Q: The target is a Roadblock/LAMTOR2 domain-containing protein from Deinococcales: MDVRDILKDVAQIKGITAAAVVSLEGFVIESTSNGDAAVDLDFLGGVASSSATSAQSLIDAFGKGKMNHMMIEFDEGPVLMSTLGDFMLLTTLESAQDLGRVRFQLKKFLPQLSSALQA

The binder is a nanobody, numbered sequentially along its chain: QVQLVESGGGLVQPGGSLRLSCAASGFTPDFALANWYRQVPGQGLEWVTSIYSSGKTKYADSVKGRFTVSRDNPKSTVSLQMNSLKPEDTGVYYCMAYIYSPTLSRHWGQGTQVTVSS

Co-folded model of the target and the binder:
């Protein structure tokens, strides 16, 4: 399965409104949505990249290794970022109530994405 | 290994035009995104423009209306038409692309020099 196929499966997780693979520079390289996405994914890709860089600087200051996951909660539901080597999986969720379940269901997809991204 | 190769750089007077090309050596790649960056003397590496496989384009504010990125052949050549060139456009221009081969990975070219001087 390639990245495009895996993202389609990720977007089918209940509670996810959109999914994207984002580069370190903030480019949204591949994306998919459930048709109800109200969020500008290109804008969020840039924010996600900048936020991840800032978070990693904080983690470096504490000597705590690499960022694995980061969540940013908006008024219109959260965004979850998951590190995949030189890329990130960006997912938008309908509600913060879905976060635990979505993170659990994502566990099987993250290794698949890492392999497809040569991470 | 995919190798990106830039061409078309040179010396041009202010107000002039150049057309840069970026091609993959060895095979026709399936790219998701191609970019042009530049290294201007005394400044860091600067993003200039992007073109997605869909044909969607984006431009840095400093080049909007003067530069046009395009795909000249299906998935093998990306071009940058640079018009109304200014001395501040002087620099080394690099292409960078995200390519399926078969996994998605990032590739840089070696760069081509653009000099805008009277």
């Amino acid at each position: 399965m390639d990245v495009r196929d895996i993202l389609k499966d990720v977007a089918q997780i209940k509670g996810i409104t959109a999914a994207a693979v984002v580069s370190l520079e903030g480019f949204v390289i591949e994306s998919t949505s459930n048709g109800d996405a109200a969020v500008d994914l290109d804008f969020l890709g840039g924010v996600a990249s900048s936020s991840a860089t800032s978070a990693q600087s904080l983690i470096d200051a504490f000597g705590k290794g690499k960022m694995n996951h980061m969540m940013i909660e908006f008024d219109e539901g959260p965004v979850l970022m998951s590190t995949l080597g030189d890329f990130m999986l960006l997912t938008t969720l309908e509600s913060a109530q879905d976060l635990g379940r979505v993170r659990f269901q994502l566990k099987k997809f993250l290794p698949q994405l890492s392999s497809a991204l040569q991470a | 290994q995919v190798q990106l190769v830039e061409s078309g750089g040179g010396l041009v007077q202010p107000g002039g035009s150049l057309r840069l090309s970026c091609a993959a050596s060895g095979f026709t790649p399936d790219f998701a995104l191609a970019n042009w960056y530049r290294q201007v003397p005394g400044q860091g590496l600067e993003w200039v423009t992007s073109i997605y496989s869909s044909g969607k384009t984006k431009y840095a504010d400093s080049v909007k209306g003067r530069f046009t990125v395009s795909r000249d052949n299906p998935k093998s050549t990306v071009s940058l038409q640079m018009n109304s060139l200014k001395p501040e456009d002087t620099g080394v221009y690099y292409c960078m692309a995200y390519i399926y081969s078969p996994t998605l990975s990032r590739h840089w070219g070696q760069g081509t020099q653009v000099t805008v001087s009277s």

How does it sit?

A: Structures and binding changes here come from computer predictions, not lab measurements. The binder's L33, N35 and W47 gather around target F27, while its CDR3 reaches I29, F87 and the C-terminal tail. Salt bridges join binder D30 to target R4, binder K56 and K58 to target D42, and binder R106 to target E25. Each mutant is compared with the template, the best design so far, and swaps always name binder residues.

Q: What does M96S do? This CDR3 methionine grazes target E25 and F27.

A: The modelled interaction gets much stronger, and this becomes the template. Serine makes no lasting contact, but binder Y37 replaces Y98 in hydrogen bonding to E25, and CDR3 gains contacts with target D2 and V3. The smaller residue may let its neighbours settle differently.

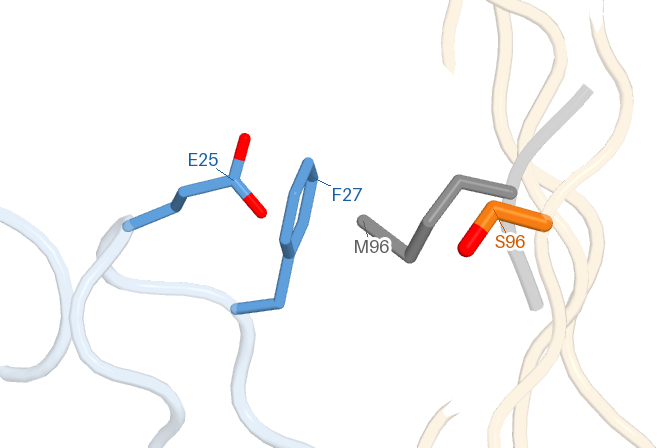
M96S beside target E25 and F27, with the old side chain gray, the new one orange and target residues blue. Here and below, any dashes link polar atoms that lie close in one sampled model; the discussion ignores those that don't recur across predictions.

Q: And Y98R with Y100G? In CDR3, Y98 lies against target S23, I29 and F87; Y100 covers target D2, V3 and R4 and hydrogen bonds to target E30.

A: Predicted affinity falls sharply, with no reliable binding pose. Putting a charge on a greasy patch and deleting a ring could each be responsible.

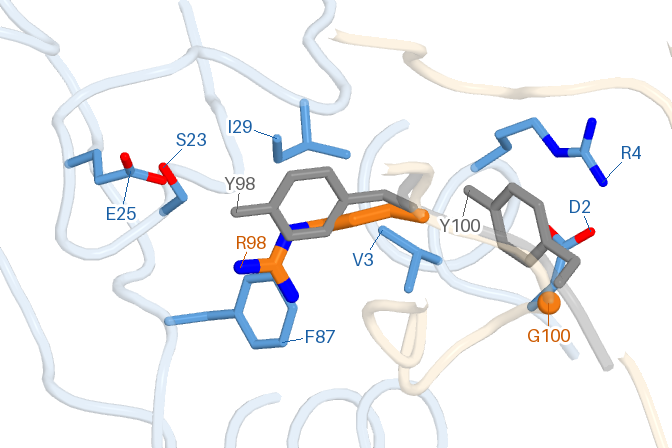
Y98R and Y100G laid onto the earlier pose, near target V3, I29 and F87.

Q: What about Y52F, T103P and L104I? Y52 in CDR2 brushes target F27 and V28. In CDR3, T103 hydrogen bonds to the target backbone at Q118 and A119, while L104 touches target V3 and L117 and pairs backbones with A116.

A: The mutant is far inferior by the score. F52 meets target V28 and D42, but proline cannot donate threonine's hydrogen bonds, and I104 loses V3. Either loss might matter.

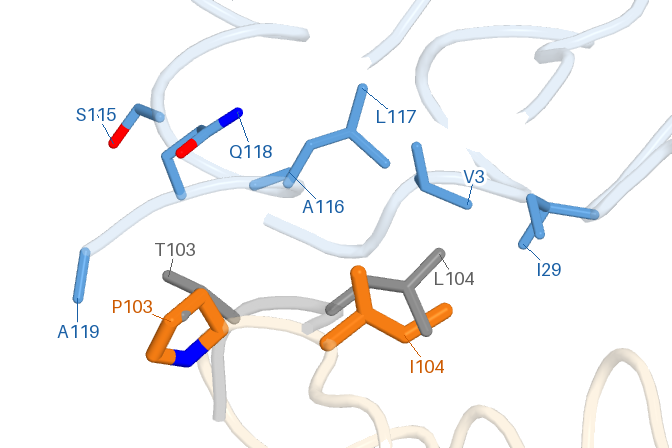
T103P and L104I near target V3 and A116 to A119.

Q: Y100L with L104R? Both original residues touch target V3.

A: The predicted effect is strongly negative, and the placement becomes uncertain. Leucine cannot hydrogen bond to target E30, and arginine probably suits the nonpolar V3 and L117 poorly.

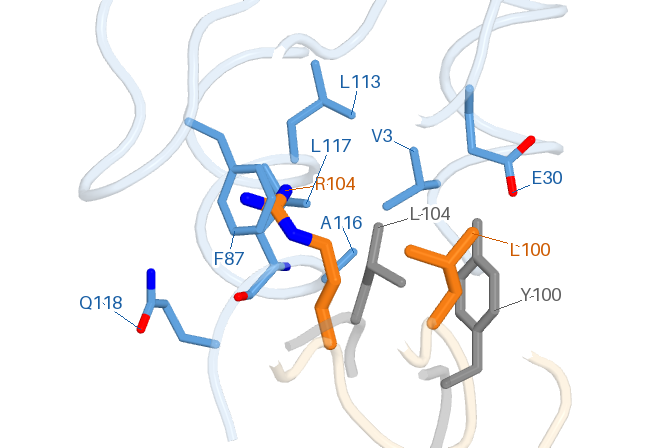
Y100L and L104R laid onto the earlier pose, near target V3, E30 and L117.

Q: D30T replaces the CDR1 aspartate paired with target R4. What happens?

A: The modelled interaction gets much weaker. Neutral threonine loses the salt bridge, and CDR3 contacts with target D2 and A116 also drop out. The charge pair likely steadies this edge.

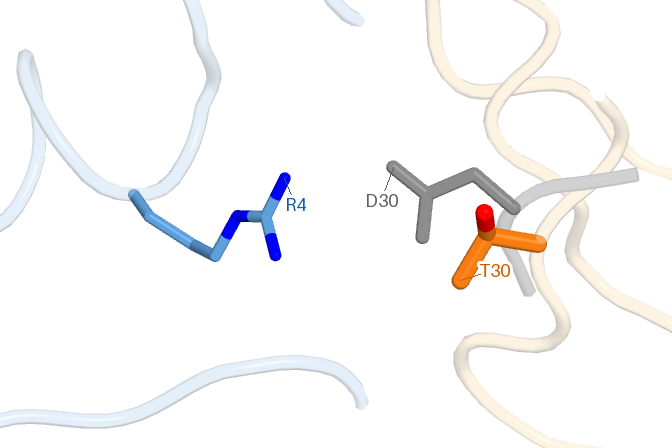
D30T beside target R4.

Q: How about Y52M, T103V and R106N? Y52 skims target V28, T103 holds the target's tail, and R106 in CDR3 pairs with target E25.

A: Together they are predicted to be very damaging. M52 and V103 make only glancing contacts, and N106 no stable ones. Losing both a hydroxyl and a charge pair plausibly explains it.

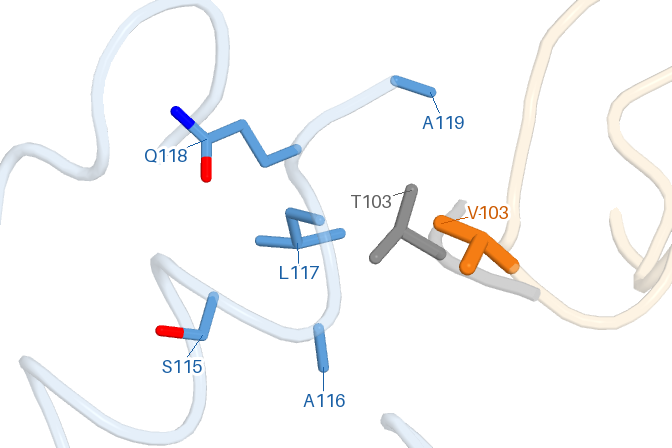
T103V beside target S115 to A119.

Q: L33R, T103N and L104I? L33 in CDR1 rests on target F27, and the other two lie along the target's tail.

A: Predicted affinity drops steeply, and the model finds no convincing arrangement. Arginine may disrupt the nonpolar contact with F27, but three swaps obscure the cause.

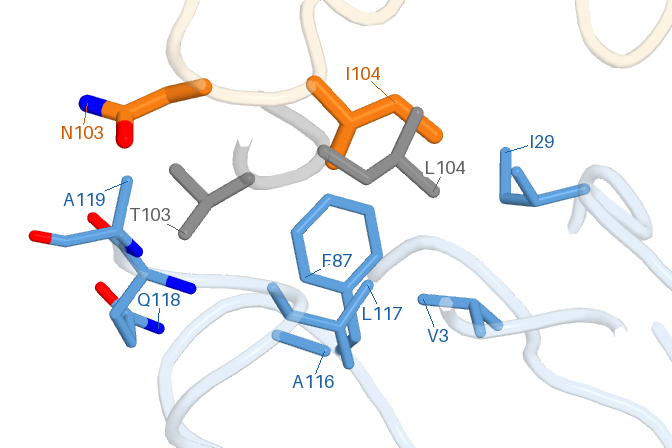
T103N and L104I near target V3, A116 and L117.

Q: And L104I alone, changing the leucine against target V3 and L117?

A: It is far inferior by the score. Isoleucine keeps L117 and the backbone bond to target A116, but trades V3 for I29. Branching nearer the backbone seems to fit poorly, which could also account for both earlier mutants carrying it.

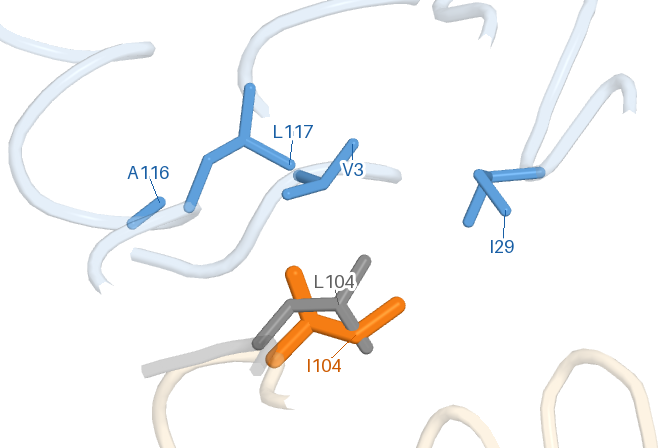
L104I among target V3, I29, A116 and L117.

Q: Y52S with T103Q? Y52 lightly meets target F27 and V28, and T103 bonds to the target's last two residues.

A: The modelled interaction gets weaker. Q103 bonds to the backbone of target S115 instead, S52 holds no contact, and binder N35 loses F27 while K58 gains it. Which change costs more is unclear.

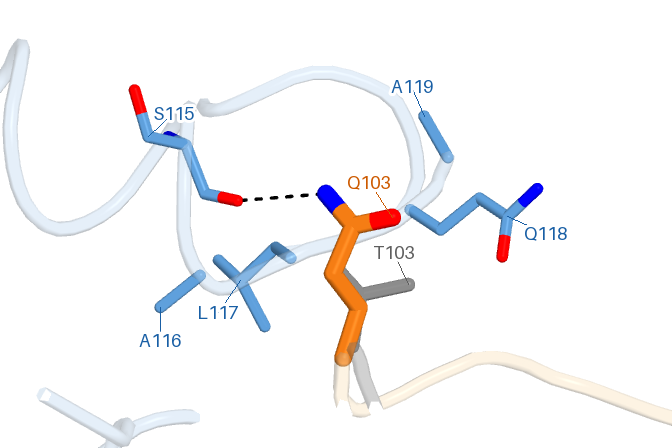
T103Q beside target S115 to A119.

Q: Y98F with T103R? Y98 sits against target S23, I29 and F87, and T103 against A116, Q118 and A119.

A: Predicted affinity rises, making this the template. F98 keeps the same partners. R103 bonds to the target's S115 backbone and reaches L117, while binder L104 adds a backbone bond to Q118. Closer pairing with the tail may help, though neither swap can be credited alone here.

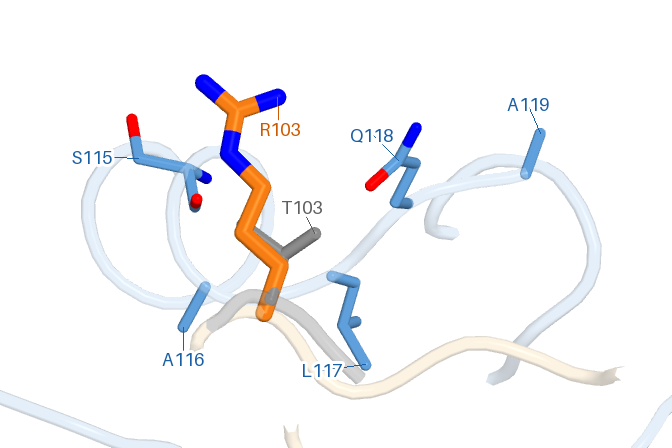
T103R beside target S115 to A119.

Q: What of Y100M with S105N? Y100 spans the target's N-terminus and E30, and S105 in CDR3 leans on target Q118.

A: The predicted effect is heavily negative, leaving no trustworthy pose. Methionine lacks tyrosine's ring and hydroxyl, and asparagine may crowd the tail.

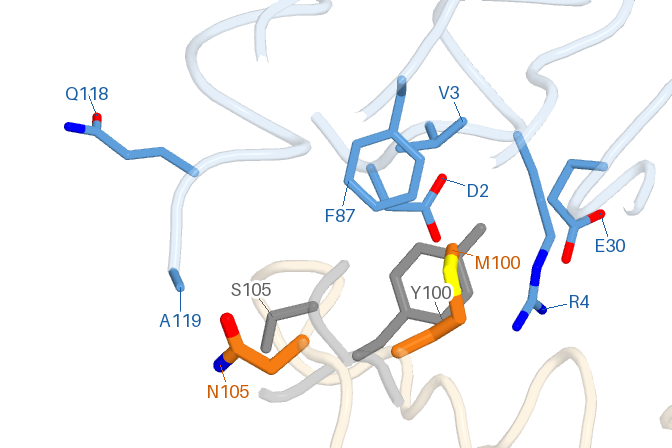
Y100M and S105N near target V3, E30 and Q118.

Q: D30E with S96M? D30 pairs with target R4, and S96 has no regular partner.

A: The pair is predicted to be tolerated, with little change, so the template stays. Glutamate keeps the salt bridge. Binder Y37 loses target E25, while R106 gains target D86, perhaps in compensation. Serine's earlier advantage may depend on its surroundings.

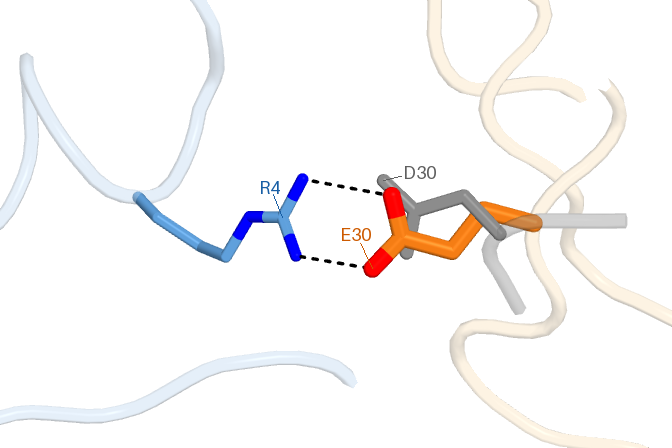
D30E beside target R4.

Q: And D30E and S96M plus S105G, removing the side chain against target Q118?

A: This is superior by the score, and all three swaps enter the template. G105 just grazes target F87 and Q118, and binder L104 adds target I29. Only glycine distinguishes this from the previous mutant, so it likely supplies the gain, perhaps by giving the loop room.

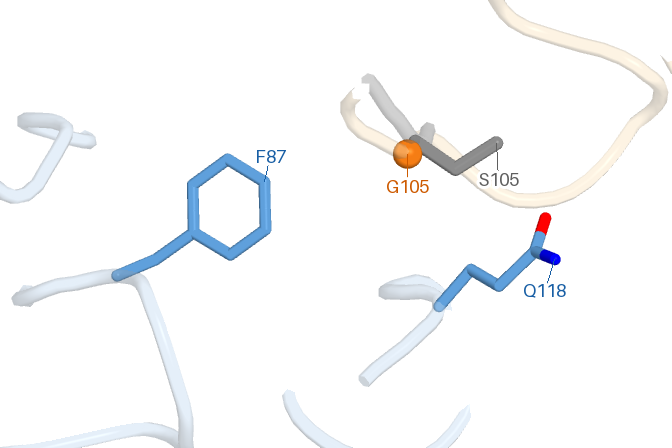
S105G near target F87 and Q118.

Q: K58Y, F98Y and Y100G? K58 in CDR2 pairs with target D42, F98 contacts target S23, F27, I29 and F87, and Y100 covers the target's N-terminus.

A: Predicted affinity plunges, and no dependable pose emerges. Removing a salt bridge and the Y100 ring may each contribute.

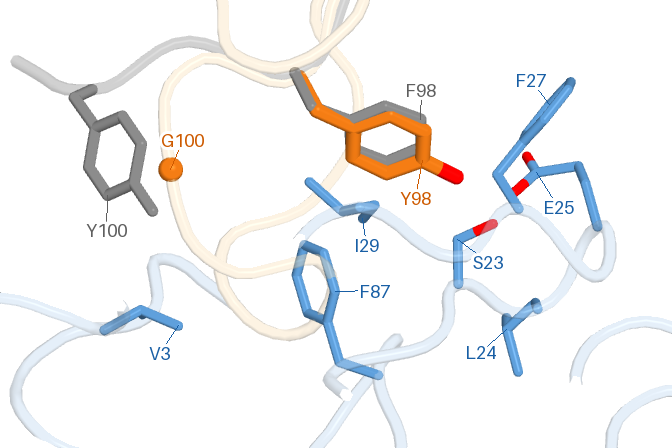
F98Y and Y100G laid onto the earlier pose, near target V3, F27 and I29.

Q: F98Y by itself, adding a hydroxyl to the ring beside target F27 and I29?

A: The modelled interaction weakens. Tyrosine hydrogen bonds to target S23 and E25 but loses F27, and binder R106 loses target D86. The new bonds apparently do not repay those losses.

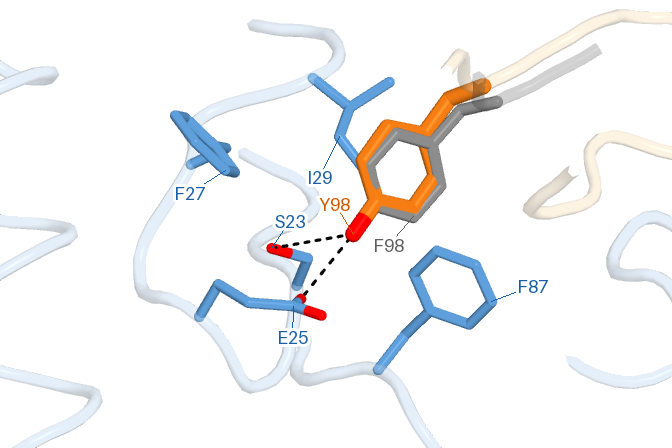
F98Y among target S23, E25, F27, I29 and F87.

Q: G105A with R106Y? G105 lies near target F87 and Q118, and R106 bridges target E25 and D86.

A: They are predicted to be severely damaging. A105 touches Q118, but Y106 finds no lasting partner, and binder R103 loses target L117. Giving up two salt bridges is a likely cause, though alanine may contribute.

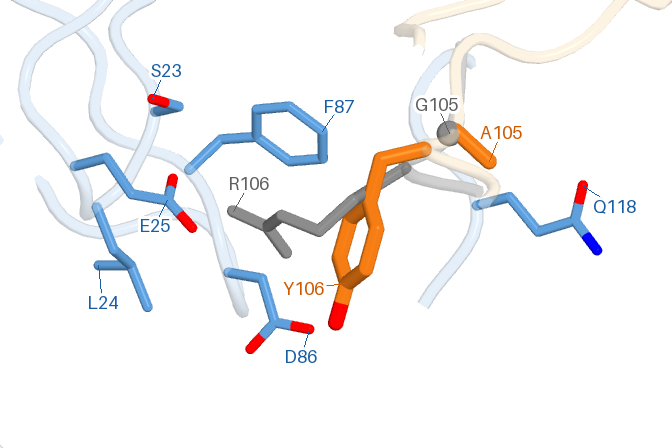
G105A and R106Y near target E25, D86 and Q118.

Q: A34M, S54D and G105T? A34 in CDR1 and S54 in CDR2 have no regular target contacts, and G105 skims target F87 and Q118.

A: The predicted effect is strongly negative, with the pose unresolved. Threonine might crowd the loop, but the contacts cannot settle the cause.

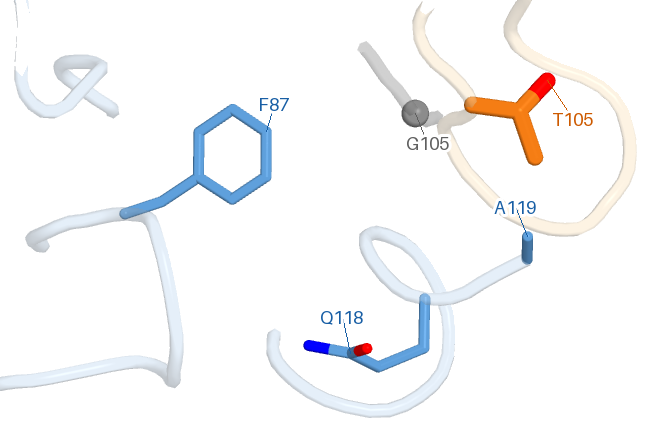
G105T near target F87, Q118 and A119.

Q: Which design is best overall?

A: The template carrying D30E, Y98F, T103R and S105G, with M96 restored. It is far superior to the start by the score, and its predicted interface is confident.

Its sequence is: QVQLVESGGGLVQPGGSLRLSCAASGFTPEFALANWYRQVPGQGLEWVTSIYSSGKTKYADSVKGRFTVSRDNPKSTVSLQMNSLKPEDTGVYYCMAFIYSPRLGRHWGQGTQVTVSS

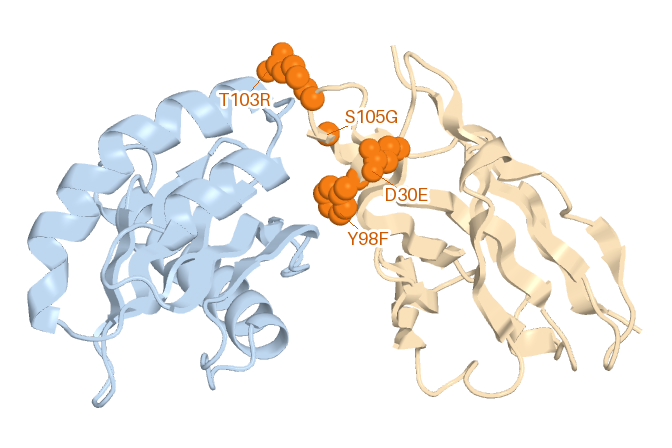
The final complex, with the target pale blue, the binder pale orange and side chains that differ from the start as orange spheres.

Q: What does this target want from a binder?

A: The predictions favor a nonpolar centre ringed by complementary charges. Binder F98 covers target F27, I29 and F87, with L33 and N35 also against F27. Y100 offers a ring to the target's N-terminus and a hydrogen bond to its E30. L104 fits against target V3, I29 and L117 and pairs backbones with the tail, flanked by arginine at 103 and a minimal residue, preferably glycine, at 105.

Around the rim, the favored pattern is an acid at binder position 30 for target R4, lysines at 56 and 58 for target D42, and arginine at 106 for target E25 and D86.

The clearest swaps to avoid, each predicted to be damaging alone, are threonine at 30, isoleucine at 104 and, in the final design, tyrosine at 98. Replacing Y100 or R106 also always fares badly in the predictions, though only alongside other swaps.